Q: The target is a bacterial DUF4412 domain-containing protein: MLVIITLAGWLGAGLAQAGEFSALTLTREREATVPGKIYVKDAKMRQEFSDEEGRTITILRPDKKVIWVILPQSRIYMEVPLKAGWPGQFLQIPPNAREKRLVGNERLSGYDTQKYEVSVPARGGLEKQTFWVAAKLGMPIKVVVPARKFSIEYKNIKEGGVADRLFELPPGYQKSTKPALEQ

The starting nanobody, numbered sequentially, is: QVQLQESGGGLVQAGGSLRLSCAASGRTLSLYAIGWFRKAPGKEREFVAAILLITDETYYADSVKGRFAFSRDNAKNTVYLQMNSLKPEDTAVYYCVAIHLSHIDSSNNDKYRYWGQGTQVTVSS

All structures and binding outcomes here are computed predictions, not measurements.

Does Leu31Asp+Leu52Gly undermine what the nanobody already does well?

A: Yes, predicted binding falls sharply. The binder's Leu31 in CDR1 originally rests against target Phe49 and Thr56, and Leu52 in CDR2 against target Met78 and Pro179. The mutant has no reliable placement, plausibly because it sacrifices two hydrophobic contacts at once.

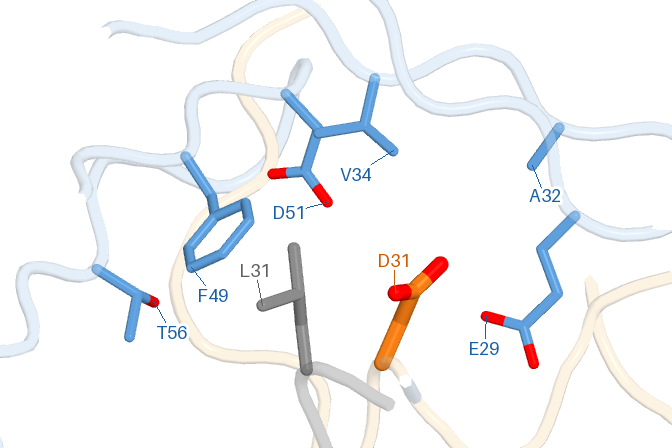
Leu31Asp overlaid on the earlier pose near Phe49 and Thr56, with the old side chain gray, the new one orange and target residues blue. Throughout, dashed lines are the polar contacts of just the one model drawn; the discussion ignores those that don't recur across predictions.

Q: Could Ser30Leu+Ser102Asp give a tighter hold?

A: No, the predicted hold is looser. Position 30 loses its hydrogen bond to target Glu29. In CDR3, Asp102 adds bonds to the target backbone, but neighboring His103 loses one to target Glu53. Extra negative charge may suit this acidic patch poorly.

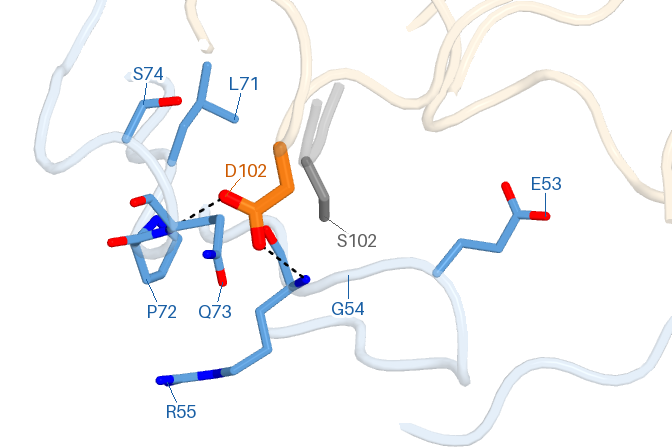
Ser102Asp near target Glu53, Arg55 and Gln73.

Q: What is the expected affinity change for Gly35Lys+Glu57Ile?

A: None to speak of. Lys35 reaches the target backbone at Leu181 and Gln183, while framework Phe37 and Phe47 lose contact with that Leu181. Ile57 still touches target Val80 but gives up the salt bridge to Lys83. Gains and losses may cancel.

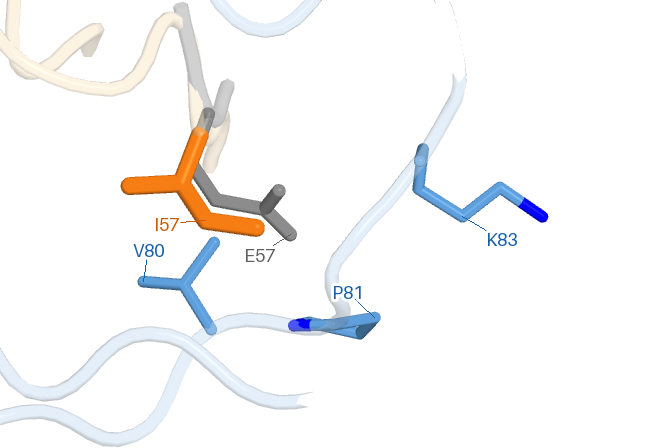
Glu57Ile near target Val80 and Lys83.

Q: How does Leu31Gln+Tyr114Gln alter the interaction?

A: It is unaltered in the prediction. Gln31 stays against target Phe49 and hydrogen-bonds to Asp51 and Thr56, so this site can apparently take a neutral polar residue. Position 114 had little contact to lose.

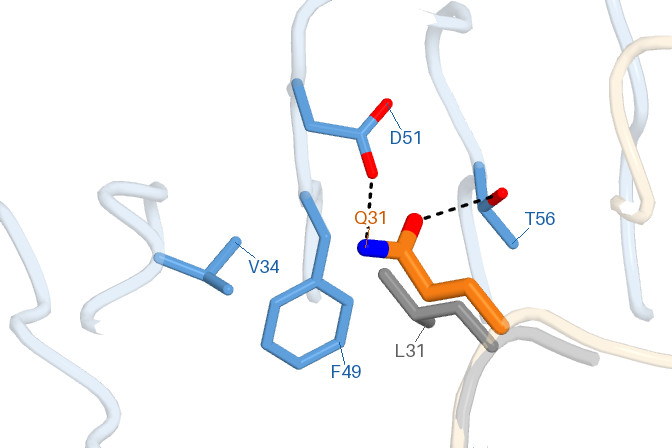
Leu31Gln near target Phe49, Asp51 and Thr56.

Q: Is Ser30Leu+Gly35Leu tolerated?

A: Yes, with predicted affinity unchanged. Leu30 again forfeits the bond to target Glu29, and Leu35 only grazes target Leu181. This makes Asp102 the likelier cause of the earlier decline.

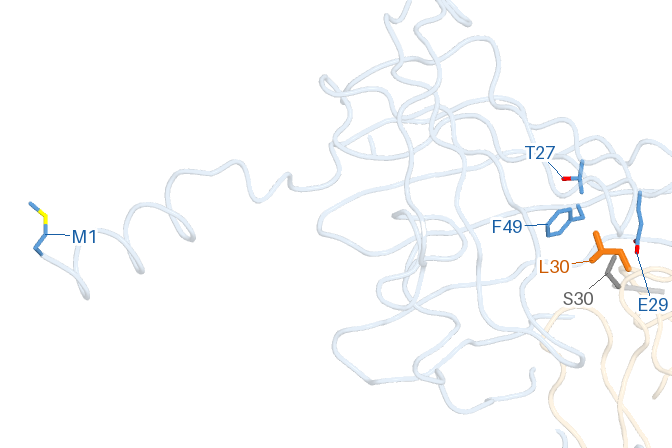
Ser30Leu near target Thr27, Glu29 and Phe49.

Q: Should Thr55Val+Ser102Ala keep, gain or lose binding?

A: It is predicted to gain, and becomes the parent sequence. Val55 in CDR2 keeps threonine's contacts with target Val80 and Trp86 and adds Ile67 and Val69. Replacing a hydroxyl with a methyl probably suits this greasy patch. Position 102 shifts from target Gln73 and Ser74 toward Glu53 and Gly54.

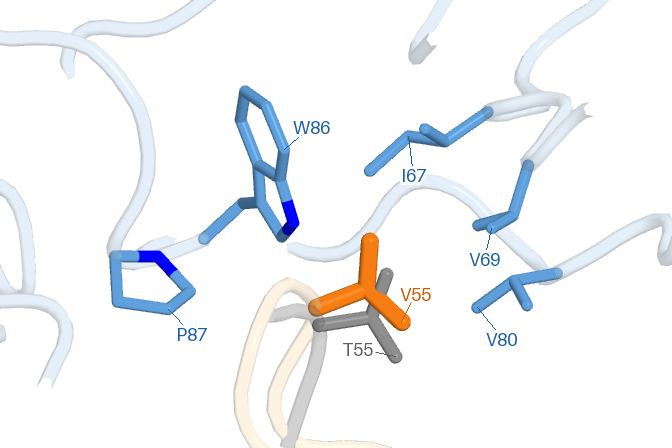
Thr55Val among target Ile67, Val69, Val80 and Trp86.

Q: Does Ile34Val+Asp105Gly undermine the parent sequence?

A: No, it keeps pace in the prediction. Either residue at 34 only brushes target Leu181. Gly105 gives up aspartate's contact with target Ile76, which seems dispensable.

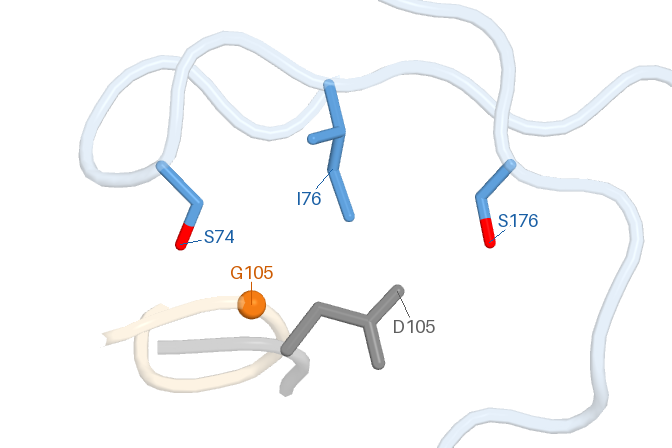
Asp105Gly near target Ser74 and Ile76.

Q: Could Leu31Ile+Ile34Thr tighten the hold?

A: No, the modelled hold loosens. Ile31 loses leucine's contacts with target Phe49 and Thr56, and the binder's Ile54 also leaves Phe49. Thr34 remains marginal to the interface. Poor fit at 31 is a plausible cause, though neither edit is isolated.

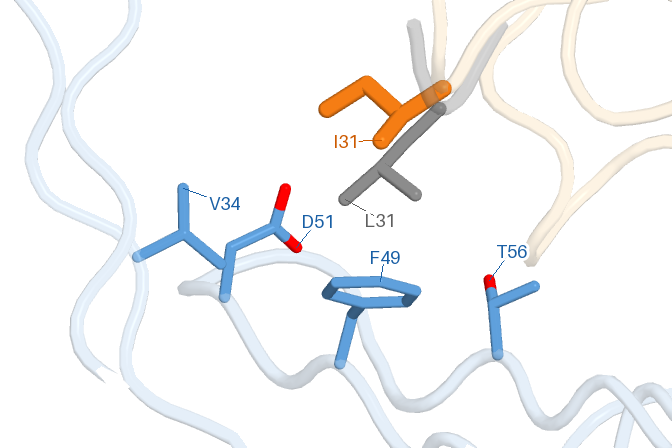
Leu31Ile near target Phe49, Asp51 and Thr56.

Q: What affinity change is expected from Ala102Ser+Asp105Gly?

A: Essentially none. The restored Ser102 hydrogen-bonds to the backbone of target Glu53, and Gly105 makes only faint contacts. Since serine returns without evident cost, Val55 probably accounts for more of the earlier gain.

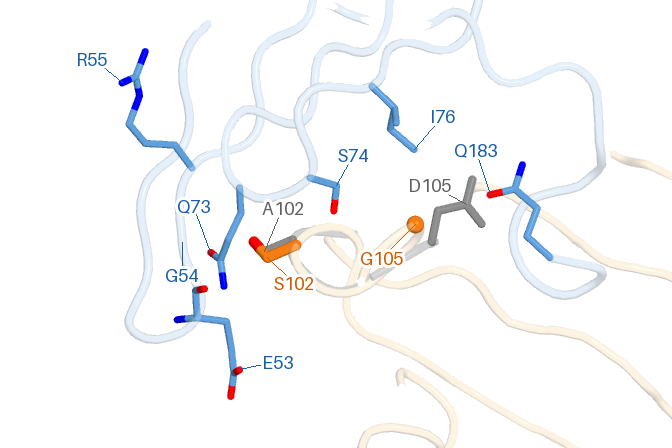
Ala102Ser+Asp105Gly near target Glu53, Gly54 and Ile76.

Q: What does Thr28Val+Asp56Asn do to the interaction?

A: The predicted strength stays similar. Val28 loses contact with target Glu29 and Arg30, but the binder's Leu29 takes over. Asn56 lies against target Pro87 as aspartate does, so that contact seems not to need charge.

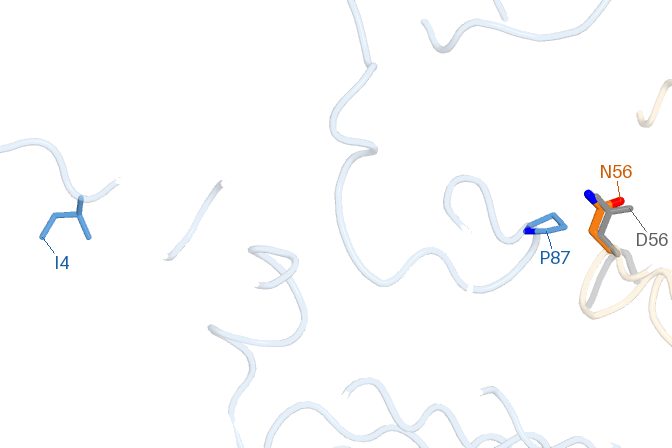
Asp56Asn beside target Pro87.

Q: Is Ile99Arg+Leu101Phe tolerated?

A: No, predicted affinity drops. In CDR3, Arg99 trades hydrophobic contact with target Leu181 for a bond to Ala180's backbone, while Phe101 settles against target Leu71. The pose shifts and the binder's Val55 loses target Val69, suggesting that the added bulk fits poorly.

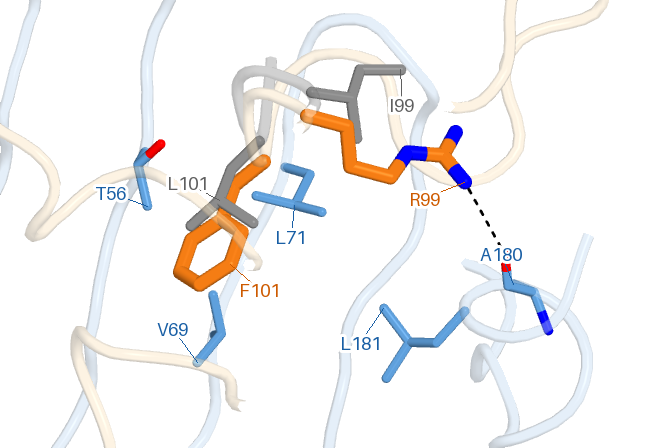
Ile99Arg+Leu101Phe near target Leu71, Ala180 and Leu181.

Q: Is Arg27Pro+Leu31Val likely to keep, gain or lose binding?

A: It is predicted to keep it. Pro27 exchanges a salt bridge with target Glu52 for contact with Ala32. Val31 loses target Thr56 but retains Phe49. Valine branches like isoleucine, so branching alone cannot explain that mutant's decline; keeping Phe49 may matter more.

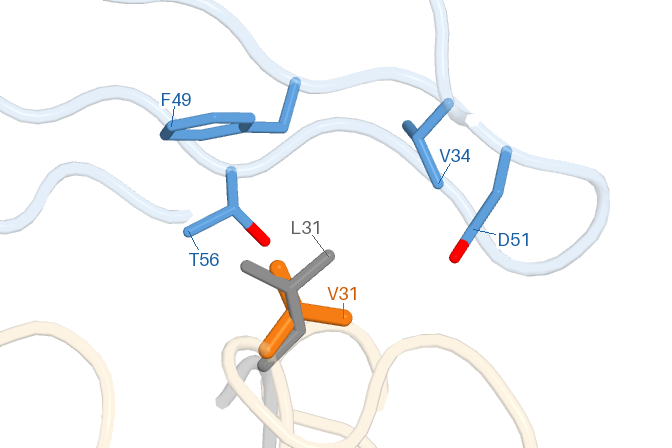
Leu31Val near target Phe49 and Thr56.

Q: Does Arg27Pro+His103Asp undermine the parent sequence?

A: No, predicted binding keeps pace. Pro27 again meets target Ala32. Asp103 replaces a hydrogen bond to target Glu53 with a close pairing of like charges. The contacts do not explain why this is tolerated.

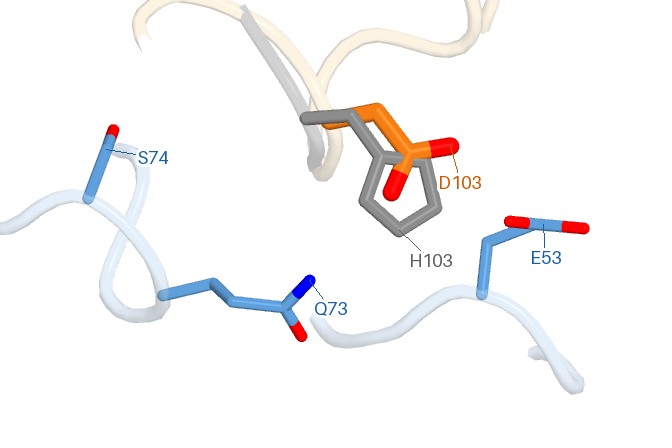
His103Asp near target Glu53.

Q: Could Thr28Gly+Ser106Gln give a tighter hold?

A: Yes, the predicted hold tightens, making this the parent sequence. Gly28 replaces contacts with target Glu29 and Arg30 with a backbone-to-backbone hydrogen bond to Glu29, which the binder's Ser30 also engages through a backbone bond. Glycine's flexibility may let CDR1 settle closer. Position 106 is peripheral before and after, though its share is unresolved.

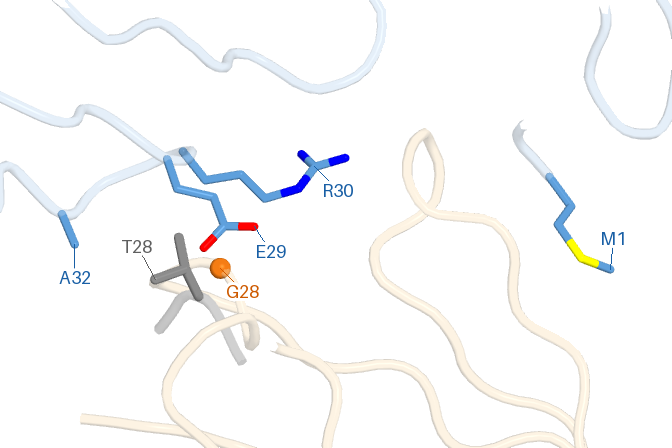
Thr28Gly near target Glu29, Arg30 and Ala32.

Q: What is the expected affinity change for Ile34Glu+Leu101Met?

A: Little or none. Glu34 loses a faint contact with target Leu181. Met101 keeps target Leu71 but not Thr56, so a flexible hydrophobic residue seems an adequate substitute.

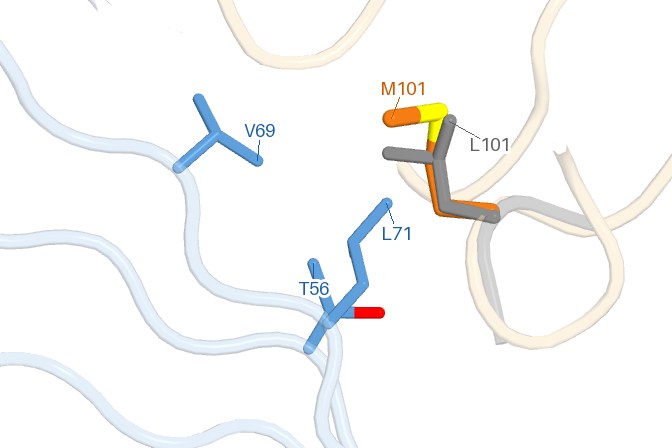
Leu101Met near target Thr56 and Leu71.

Q: How does Glu57Tyr+Asp105Gly alter the interaction?

A: The prediction shows it enhanced, and both edits enter the parent sequence. Tyr57 extends the contact with target Val80 to Pro81, a natural partner for an aromatic ring. Position 105 goes from faint contacts to a backbone hydrogen bond with target Gln183. Gly105 appeared in two neutral mutants, which points toward tyrosine, but the new bond may contribute.

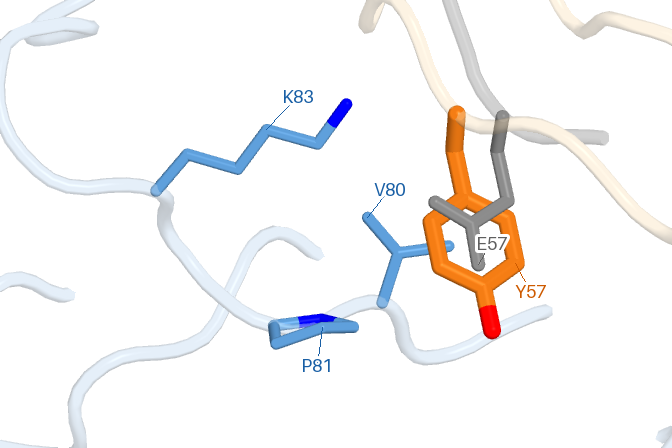
Glu57Tyr near target Val80 and Pro81.

Q: Is Leu29Ile+Tyr59Met tolerated?

A: Yes, computed affinity is about the same. Position 29 still only skims target Glu29. Met59 loses target Ala180 but keeps Pro179, so a ring appears optional there.

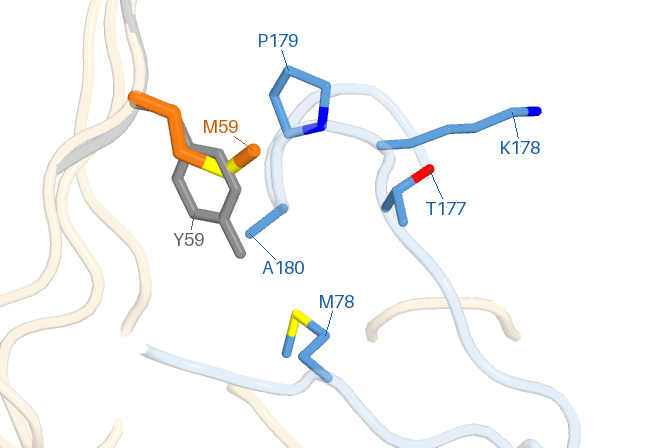
Tyr59Met near target Pro179 and Ala180.

Q: Should Leu52Ile+Gln106Arg keep, gain or lose binding?

A: The prediction is that it keeps it. Ile52 preserves leucine's contacts with target Met78 and Ala180. Arg106 retains target Gln73 and adds Ser74 without evident benefit, so the parent sequence stands.

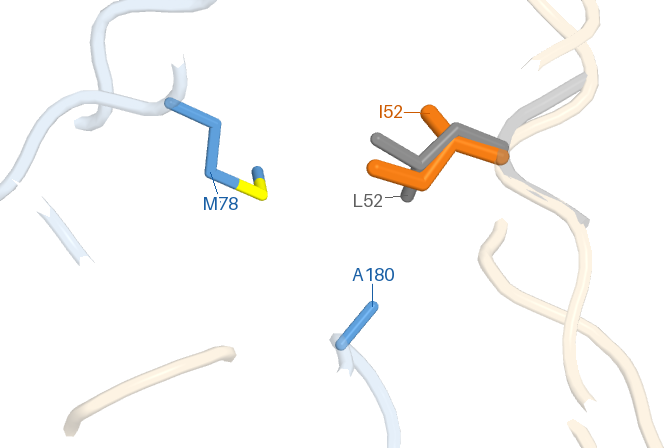
Leu52Ile near target Met78 and Ala180.

Q: Which design is best overall?

A: The one carrying Thr28Gly+Thr55Val+Glu57Tyr+Ser102Ala+Asp105Gly+Ser106Gln, predicted to bind far better than the start: QVQLQESGGGLVQAGGSLRLSCAASGRGLSLYAIGWFRKAPGKEREFVAAILLIVDYTYYADSVKGRFAFSRDNAKNTVYLQMNSLKPEDTAVYYCVAIHLAHIGQSNNDKYRYWGQGTQVTVSS

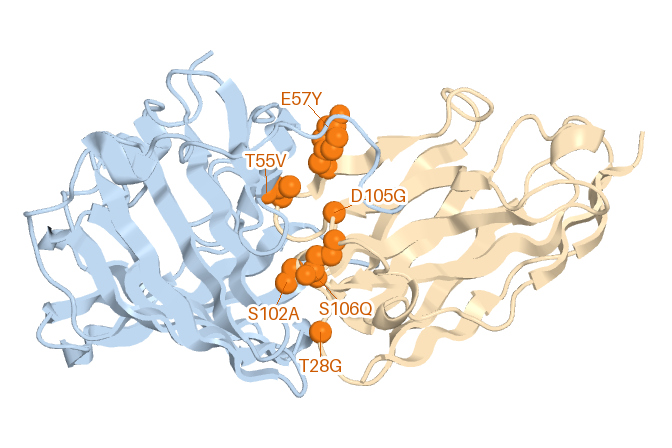
The final complex, with the target pale blue, the binder pale orange and changed side chains as orange spheres.

Q: What does this target want from a binder?

A: The predictions favor hydrophobic coverage of its strands, chiefly by CDR2: valine at binder position 55 against target Ile67, Val69 and Val80, tyrosine at 57 against Val80 and Pro81, and leucine or isoleucine at 52 against Met78. Binder Ile54 and position 31 cover target Phe49, with leucine, valine or glutamine serving at 31. Framework Phe37 and Phe47 meet target Leu181.

Around this core, they favor glycine at binder positions 28 and 105, where the backbone bonds to target Glu29 and Gln183, a small neutral residue at 102, and leucine or methionine at 101.

They disfavor stripping the hydrophobic side chains from 31 and 52 together, adding bulk at 99 and 101 together, and probably isoleucine at 31 or aspartate at 102. Because every mutant pairs two edits, these single-position preferences remain inferences.